The target is a Pseudomonas response regulator, or possibly one domain of it: MGAGPAVLHVLLVEDDSTLRLLACEAIEALGHRAHACESAEAAEQMLRANAFQVLLSDVGLGGRSGLELARQVRDEYSGMHLVLASGHAVDLTREGLGMARLLPKPYDLAQLSALLGELAK

The starting binder is a nanobody of 118 residues: QVQLQESGGGLVQAGGSLRLSCAASGTISSIVVTGWYRQAPGKERELVAGIAKSGRTGYADSVKSRFTISRDNAKNTVYLQMNSLKPEDTAVYYCAALVLGDGLSFYWGQGTQVTVSS

Predicted starting complex, target first:
């Protein structure tokens, strides 16, 4: 068995700045590290410059969708956990993202905490 | 435990300004984010502005550039300065705090009415 739960480096992608602030601060209060971006394009630049363990992306971004971003991460960063947040049903298997997790919106902080705790094992 | 008390609401004509205050008491060192939510009749409550312990802020697009959130640490009070008010800003405004205890939870104020007449 490894040591206790690892600190996750989470790339958070959310175009609403209030939700981005709240989620980022919640992730850090739970003992992880959060880097936040407002778009798939900014996230791509962050991925090139930094190592992350988790992508937590809203599906409905203002530009390229979170599904497109997740497929890119699937292909280019095979060790990352993929989490997609959506307010409507998404068939992740049909989208080529069967390995990803769906976090239904509106999710609460208990859901976020449980998810991150599970991924940190 | 955290208690939040809002003040500063009222009736104002379109184009006017109001400043809302949210005084915090109790275990305030555990507050991670303080924010202002609003709820108009028949609509869902929405987060319009937040300020983190670090000083980082965030704003909903509908209020960006018109509203400013700030904090006075000496008074343990968070302010929402609302300028260029529009009738669509009419709502009950709630102060809320995200607090880290054994886990994360929200504490809510009782709300203050803001009414913007045309």
């Amino acid at each position: 068995m490894g040591a206790g739960p690892a600190v996750l480096h989470v790339l958070l992608v959310e175009d609403d700045s209030t939700l981005r602030l709240l989620a980022c601060e919640a992730i850090e209060a739970l003992g992880h590290r959060a880097h936040a971006c407002e778009s798939a394009e900014a996230a791509e630049q962050m991925l090139r410059a930094n190592a992350f363990q988790v992508l937590l992306s809203d599906v409905g971004l203002g530009g390229r969708s979170g599904l497109e971003l997740a497929r890119q991460v699937r292909d280019e960063y095979s060790g990352m956990h993929l989490v997609l947040a959506s307010g409507h049903a998404v068939d992740l298997t049909r989208e080529g993202l069967g390995m990803a997790r769906l976090l239904p919106k509106p999710y609460d902080l208990a859901q976020l905490s449980a998810l991150l705790g599970e991924l940190a094992k | 435990q955290v208690q939040l008390q809002e003040s500063g609401g009222g009736l104002v004509q379109a184009g006017g300004s109001l400043r809302l205050s949210c005084a915090a008491s109790g275990t305030i060192s555990s507050i991670v984010v303080t924010g202002w939510y609003r709820q108009a009749p028949g609509k869902e409550r929405e987060l319009v502005a937040g300020i983190a312990k670090s000083g980082r802020t965030g704003y909903a697009d509908s209020v960006k550039s018109r509203f400013t959130i700030s904090r006075d640490n000496a008074k343990n009070t968070v302010y929402l300065q609302m300028n260029s008010l529009k009738p669509e800003d009419t709502a009950v405004y709630y102060c809320a705090a995200l607090v880290l205890g054994d886990g994360l939870s929200f504490y809510w104020g009782q709300g203050t009415q803001v009414t913007v007449s045309s």

Residues are numbered sequentially along each chain, not by an antibody scheme. Every structure and binding outcome here comes from computation rather than experiment.

The site is helical and largely hydrophobic. Target L21, L22, A26, A29, L30 and L109 supply the nonpolar surface, alongside polar S17 and T18 and acidic E25. In the binder's CDR1, V32 and V33 lie against target E25. In CDR2, A52 meets the same glutamate, R56 forms a salt bridge with it, and Y59 makes a backbone hydrogen bond to target S17. Framework L47 rests on target T18, while CDR3 residues L98, L100, L104 and F106 cover much of the nonpolar surface. Each mutant is built on the running best, initially the starting binder, and all substitutions are in the binder.

The I51M/F106K mutant's engagement with the target likely fades. Position 51 in CDR2 only grazes target L21 with either side chain. In CDR3, however, F106 lies against target L22, whereas the lysine finds no stable partner, and binder L98 also leaves that leucine. Trading an aromatic ring for a charge beside a nonpolar surface is the likelier cause, although the substitutions are not tested separately.

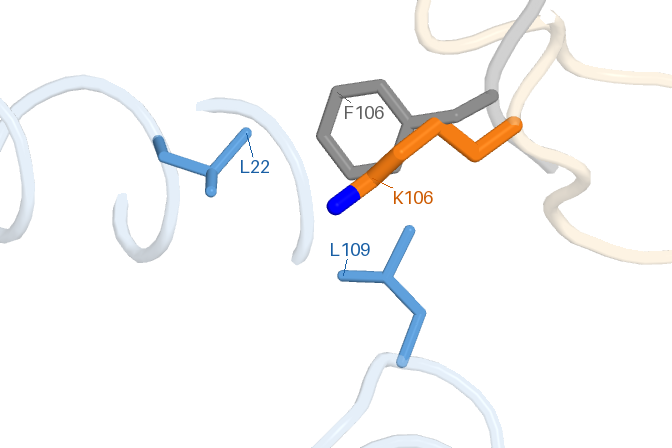
F106K beside target L22 and L109, with the old side chain in gray, the new one in orange and target residues in blue. Dashes in these pictures mark polar contacts in a single prediction; the discussion ignores those that don't recur across predictions.

Here V32I keeps predicted binding steady. The CDR1 valine sits against target E25 and A29, while isoleucine only skims these residues and A26. The extra carbon brings no evident benefit, and V32 stays.

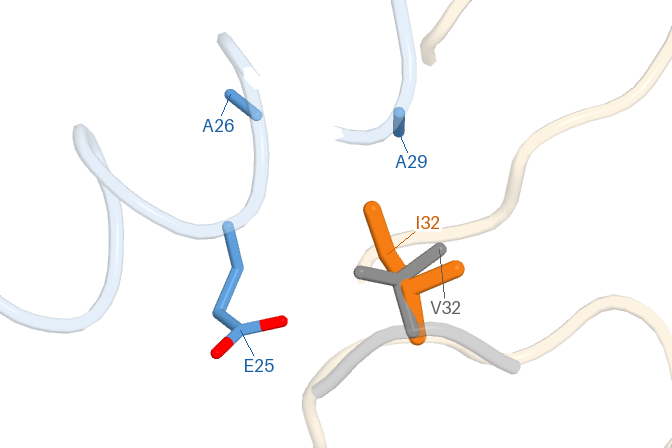
V32I with target E25, A26 and A29.

The change is R56V with L100I, and the modelled hold on the target becomes far looser. The mutant cannot be placed reliably, so its contacts are unknown. In the running best, R56 lies along target L21 and pairs with E25, and binder L100 covers target A29. Valine cannot form the salt bridge, which is a plausible cost, but L100I may share responsibility.

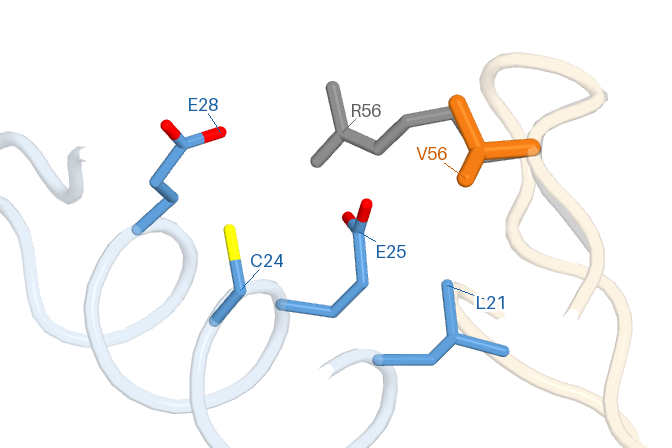
R56V laid onto the earlier design's pose, with target L21, C24, E25 and E28.

With G58Y and F106M, affinity will probably decrease sharply. No dependable binding geometry emerges. Binder G58 lies just within reach of target S17, T18 and L21, where a tyrosine ring may not fit, and methionine replaces the flat ring on target L22 with a flexible chain. Either could account for the loss.

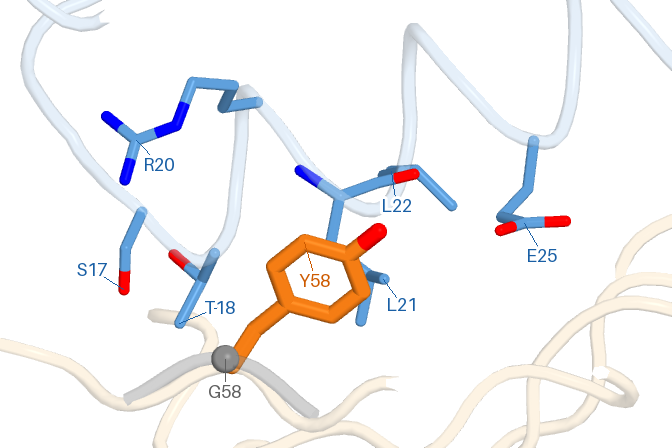
G58Y superimposed on the earlier pose, with target S17, T18, R20, L21, L22 and E25.

Versus the running best, the G50A/L98F mutant is probably the weaker binder. Alanine at CDR2 position 50, like glycine, only brushes target L21. Binder L98 spans target L22, A26 and L109, but phenylalanine keeps only L109. The rigid ring may follow this surface less well, though its effect is not isolated.

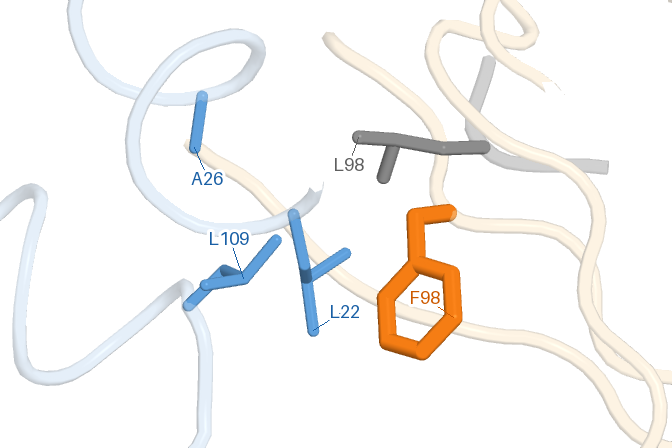
L98F with target L22, A26 and L109.

The binder is changed by L100I and L104I, and severe impairment of binding is predicted. The original CDR3 leucines cover adjoining surface, L100 on target A29 and L104 on target A26, L30 and L109. Isoleucine is similarly hydrophobic but branches nearer the backbone, which suggests that shape matters here. The mutant's placement is too uncertain to confirm this.

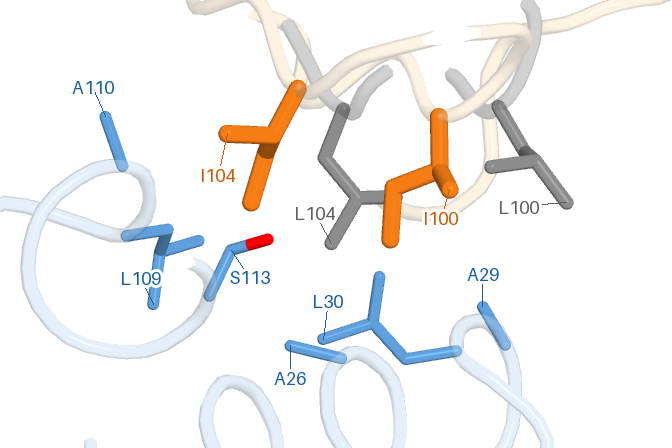
L104I and L100I with target A26, A29, L30, L109, A110 and S113.

For the G50A/A52K mutant, engagement with the target likely fades greatly. A lysine near target E25 might seem complementary, yet no convincing complex results. Binder A52 already sits against that glutamate and may have no room for a long side chain, and the new charge could repel binder R56. A contribution from G50A, near target L21, cannot be excluded.

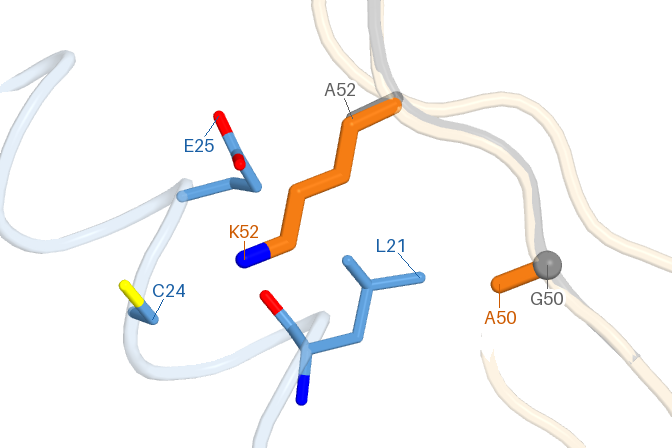
A52K and G50A laid onto the earlier pose, with target L21, C24 and E25.

Here L100I with L104V lowers expected binding steeply and leaves the binder's orientation unresolved. Valine is shorter than leucine and may fail to span target A26, L30 and L109. Because L100I, over target A29, recurs in these heavy losses without being tested alone, it remains an equally possible cause.

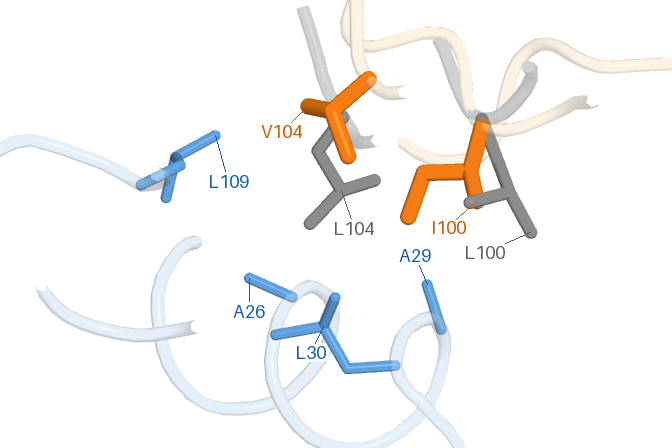
L104V and L100I overlaid on the earlier pose, with target A26, A29, L30 and L109.

The change is T57I, and the computed hold is neither tighter nor looser. Both side chains at this CDR2 position have only glancing contact with target L21. Binder S54 gains a hydrogen bond to target E25 without evident benefit, and T57 is retained.

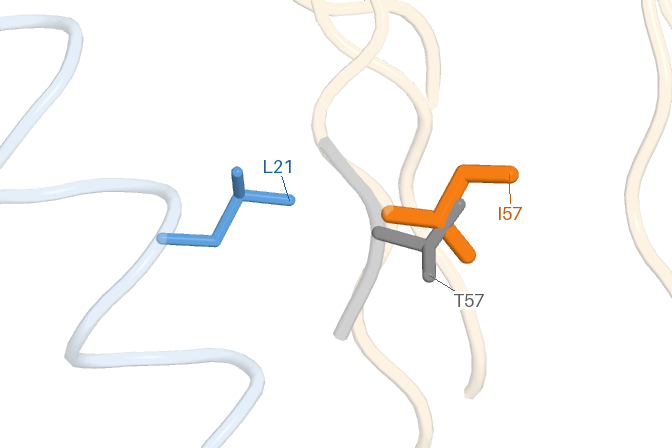
T57I with target L21.

In the event of V32Y, affinity will probably decrease substantially. Tyrosine keeps the valine's contact with target A29 but not with E25, and the binder shifts. Its Y59 gains a backbone hydrogen bond to target T18, but in CDR3, L98, L100 and L104 lose target L22, A29 and A26, respectively. The bulky ring appears to be accommodated at the expense of hydrophobic packing elsewhere.

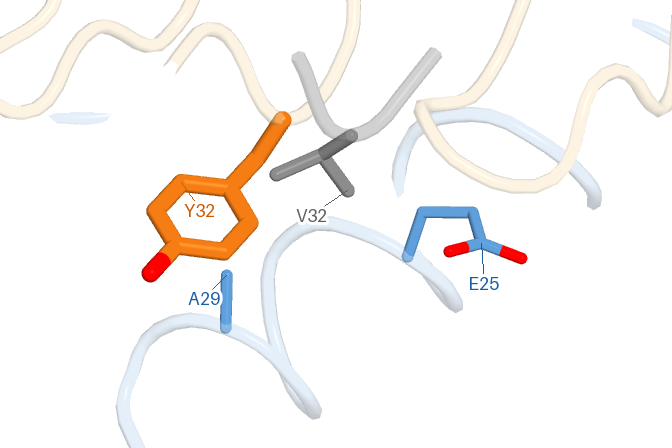
V32Y with target E25 and A29.

Versus the running best, the V33L/F106W mutant is probably the stronger binder. Leucine at CDR1 position 33 keeps the contact with target E25 and extends to L21. Tryptophan takes over the phenylalanine's place on target L22, although binder L98 loses its own contact there. Larger nonpolar side chains plausibly fill this region better. Neither substitution can be credited alone, and both are carried forward.

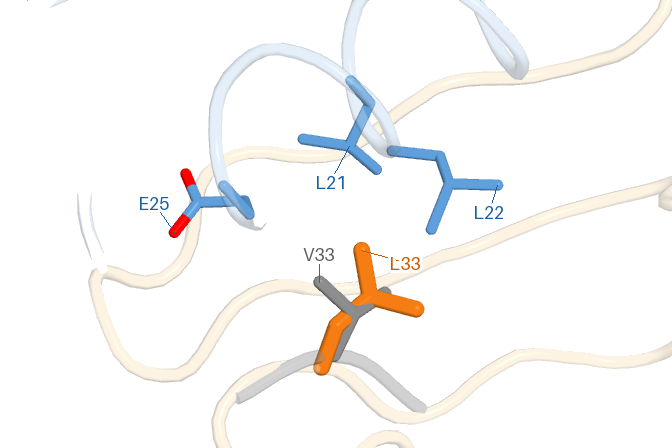
V33L with target L21, L22 and E25.

The binder is changed by G58A, and enhanced binding is predicted to follow. Where glycine scarcely reaches target S17, T18 and L21, alanine nestles against them all, and binder L47 gains a backbone hydrogen bond to target T18. The added methyl group probably fills a small gap and may also restrain the backbone. A58 joins the running best.

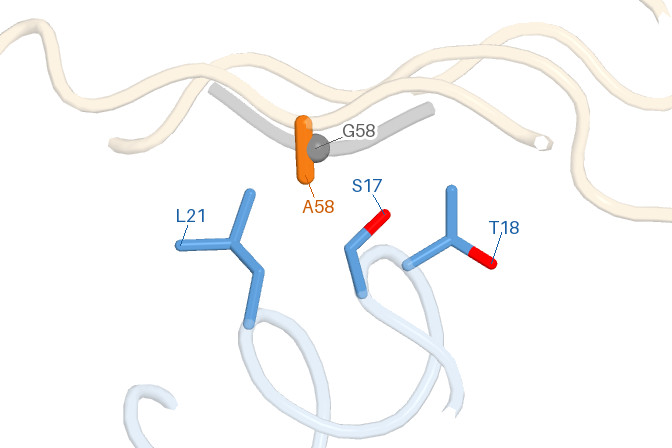
G58A with target S17, T18 and L21.

The S54V/A58V mutant's engagement likely falls away sharply, and no trustworthy pose is found. Valine may overfill the space that A58 occupies against target S17, T18 and L21, consistent with the earlier tyrosine result. However, S54V also removes a hydroxyl near target E25, so the cause remains ambiguous.

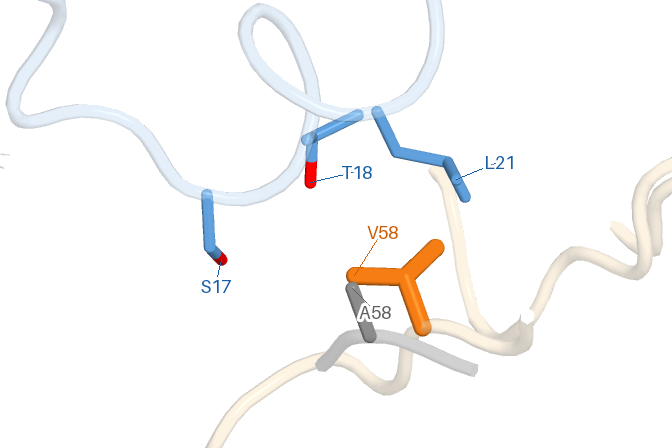
A58V with target S17, T18 and L21.

Here Y59T leaves modelled binding about level. The hydrogen bond to target S17 persists, and binder L47 picks up contact with target L22. Because that bond involves the backbone, the tyrosine ring is apparently dispensable. The running best is unchanged.

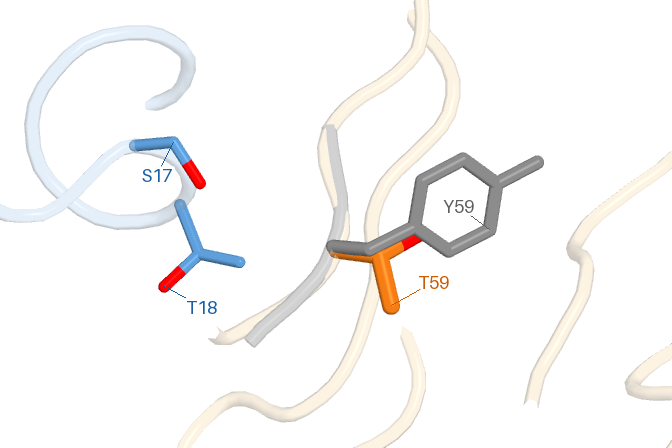
Y59T with target S17 and T18.

The change is G50L with Y59T, and the predicted hold is tighter. Glycine offers only marginal contact with target L21, whereas leucine lies against T18 and L22. Binder T59 preserves the bond to target S17. Nearby, binder L33 exchanges target L21 for L22, and binder L47 loses its hydrogen bond to target T18. Since Y59T alone is about neutral, the new leucine packing is the likely source of the gain. Both substitutions are kept.

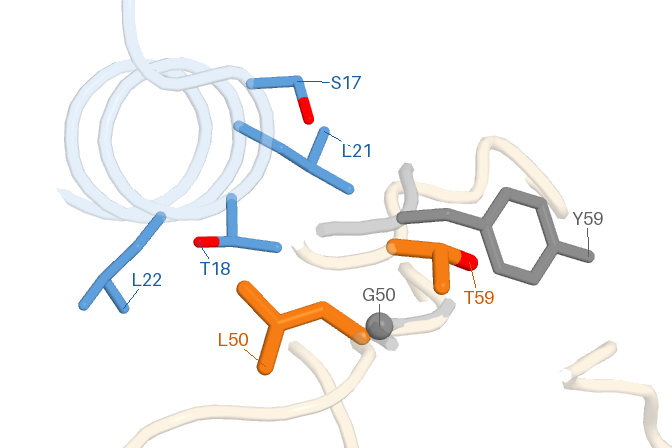
G50L and Y59T with target S17, T18, L21 and L22.

With R56P and L98R, affinity will probably drop steeply. The complex cannot be modelled with confidence, and both substitutions have plausible costs. Proline removes the salt bridge to target E25 and constrains the CDR2 backbone, while arginine brings a charge to where binder L98 meets the nonpolar target L109.

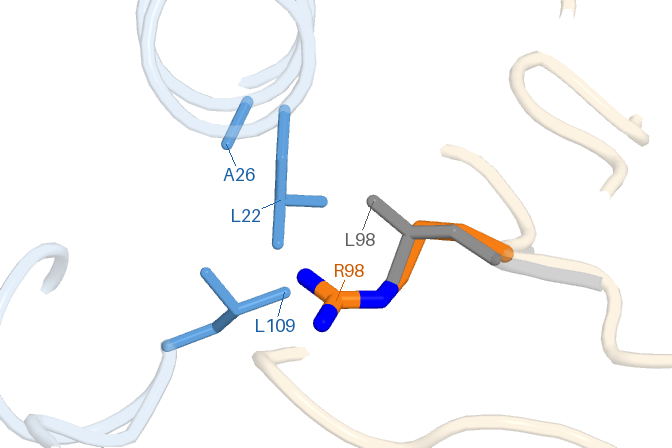
L98R laid onto the earlier pose, with target L22, A26 and L109.

Versus the running best, the L104Y mutant is probably much the weaker binder. Tyrosine retains target L30 and L109 but gives up A26, and binder V32 comes away from target E25. This single substitution shows that position 104 is sensitive in its own right, presumably because leucine fits among these nonpolar residues better than a long, polar-tipped ring.

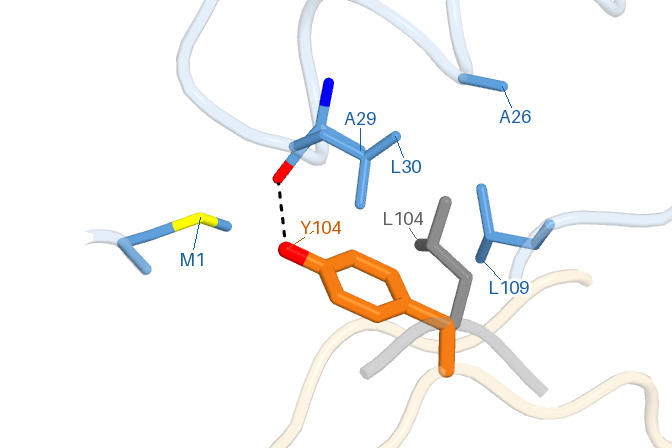
L104Y with target M1, A26, A29, L30 and L109.

The binder is changed by R56I and T57V, and the computed result is a large impairment. Isoleucine preserves the packing against target L21 but cannot pair with E25. Position 57 remains at the fringe of target L21, while binder L104 loses target L109. Given the earlier tolerance of T57I, loss of the salt bridge is the likeliest explanation.

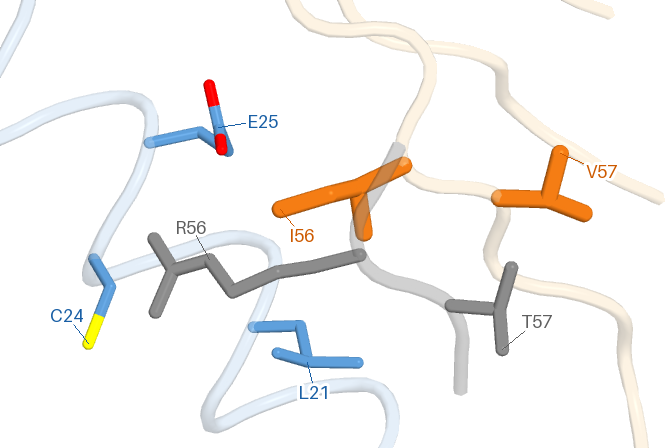
R56I and T57V with target L21, C24 and E25.

The V32K mutant's engagement likely remains steady. Lysine stays on target A29 but loses the packing against E25 and forms no salt bridge with it. Binder L33, L98 and L104 gain contact with target L21, A26 and A29, respectively, which may compensate. The substitution is not adopted.

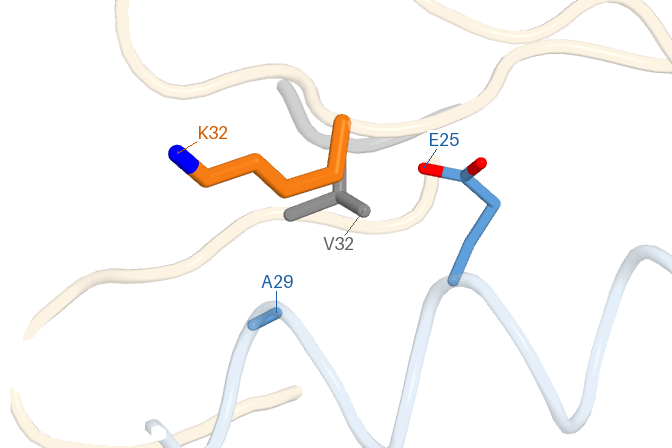
V32K with target E25 and A29.

The best design overall carries V33L, G50L, G58A, Y59T and F106W. Its interface is modelled with confidence, and it is predicted to bind far better than the starting binder.

Its sequence is: QVQLQESGGGLVQAGGSLRLSCAASGTISSIVLTGWYRQAPGKERELVALIAKSGRTATADSVKSRFTISRDNAKNTVYLQMNSLKPEDTAVYYCAALVLGDGLSWYWGQGTQVTVSS

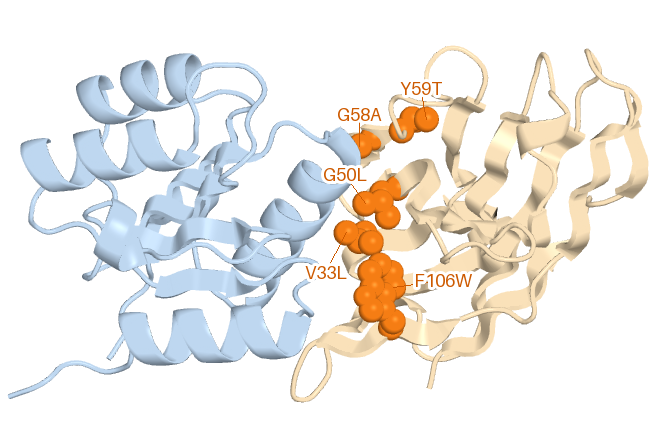
The whole final complex, with the target in pale blue, the binder in pale orange and side chains that differ from the start as orange spheres.

The predictions favor a binder that fits nonpolar side chains closely to the target's helices while keeping the R56 salt bridge to target E25. The gains cluster around target S17, T18, L21 and L22: a small alanine at binder position 58, a leucine at 50, and the pairing of L33 with W106. Over target A26, A29, L30 and L109, the preferred design retains leucines at binder positions 98, 100 and 104, with the most direct evidence for 104. Binder position 59 supplies its backbone hydrogen bond as either tyrosine or threonine, position 57 tolerates isoleucine, and position 32 accepts valine, isoleucine or lysine.

The predictions disfavor tyrosine at binder positions 32 and 104. With less certainty, since the evidence comes from paired substitutions, they also argue against replacing R56, exceeding alanine's size at 58, placing positive charge at 52, 98 or 106, and exchanging the CDR3 leucines for differently shaped hydrophobic residues.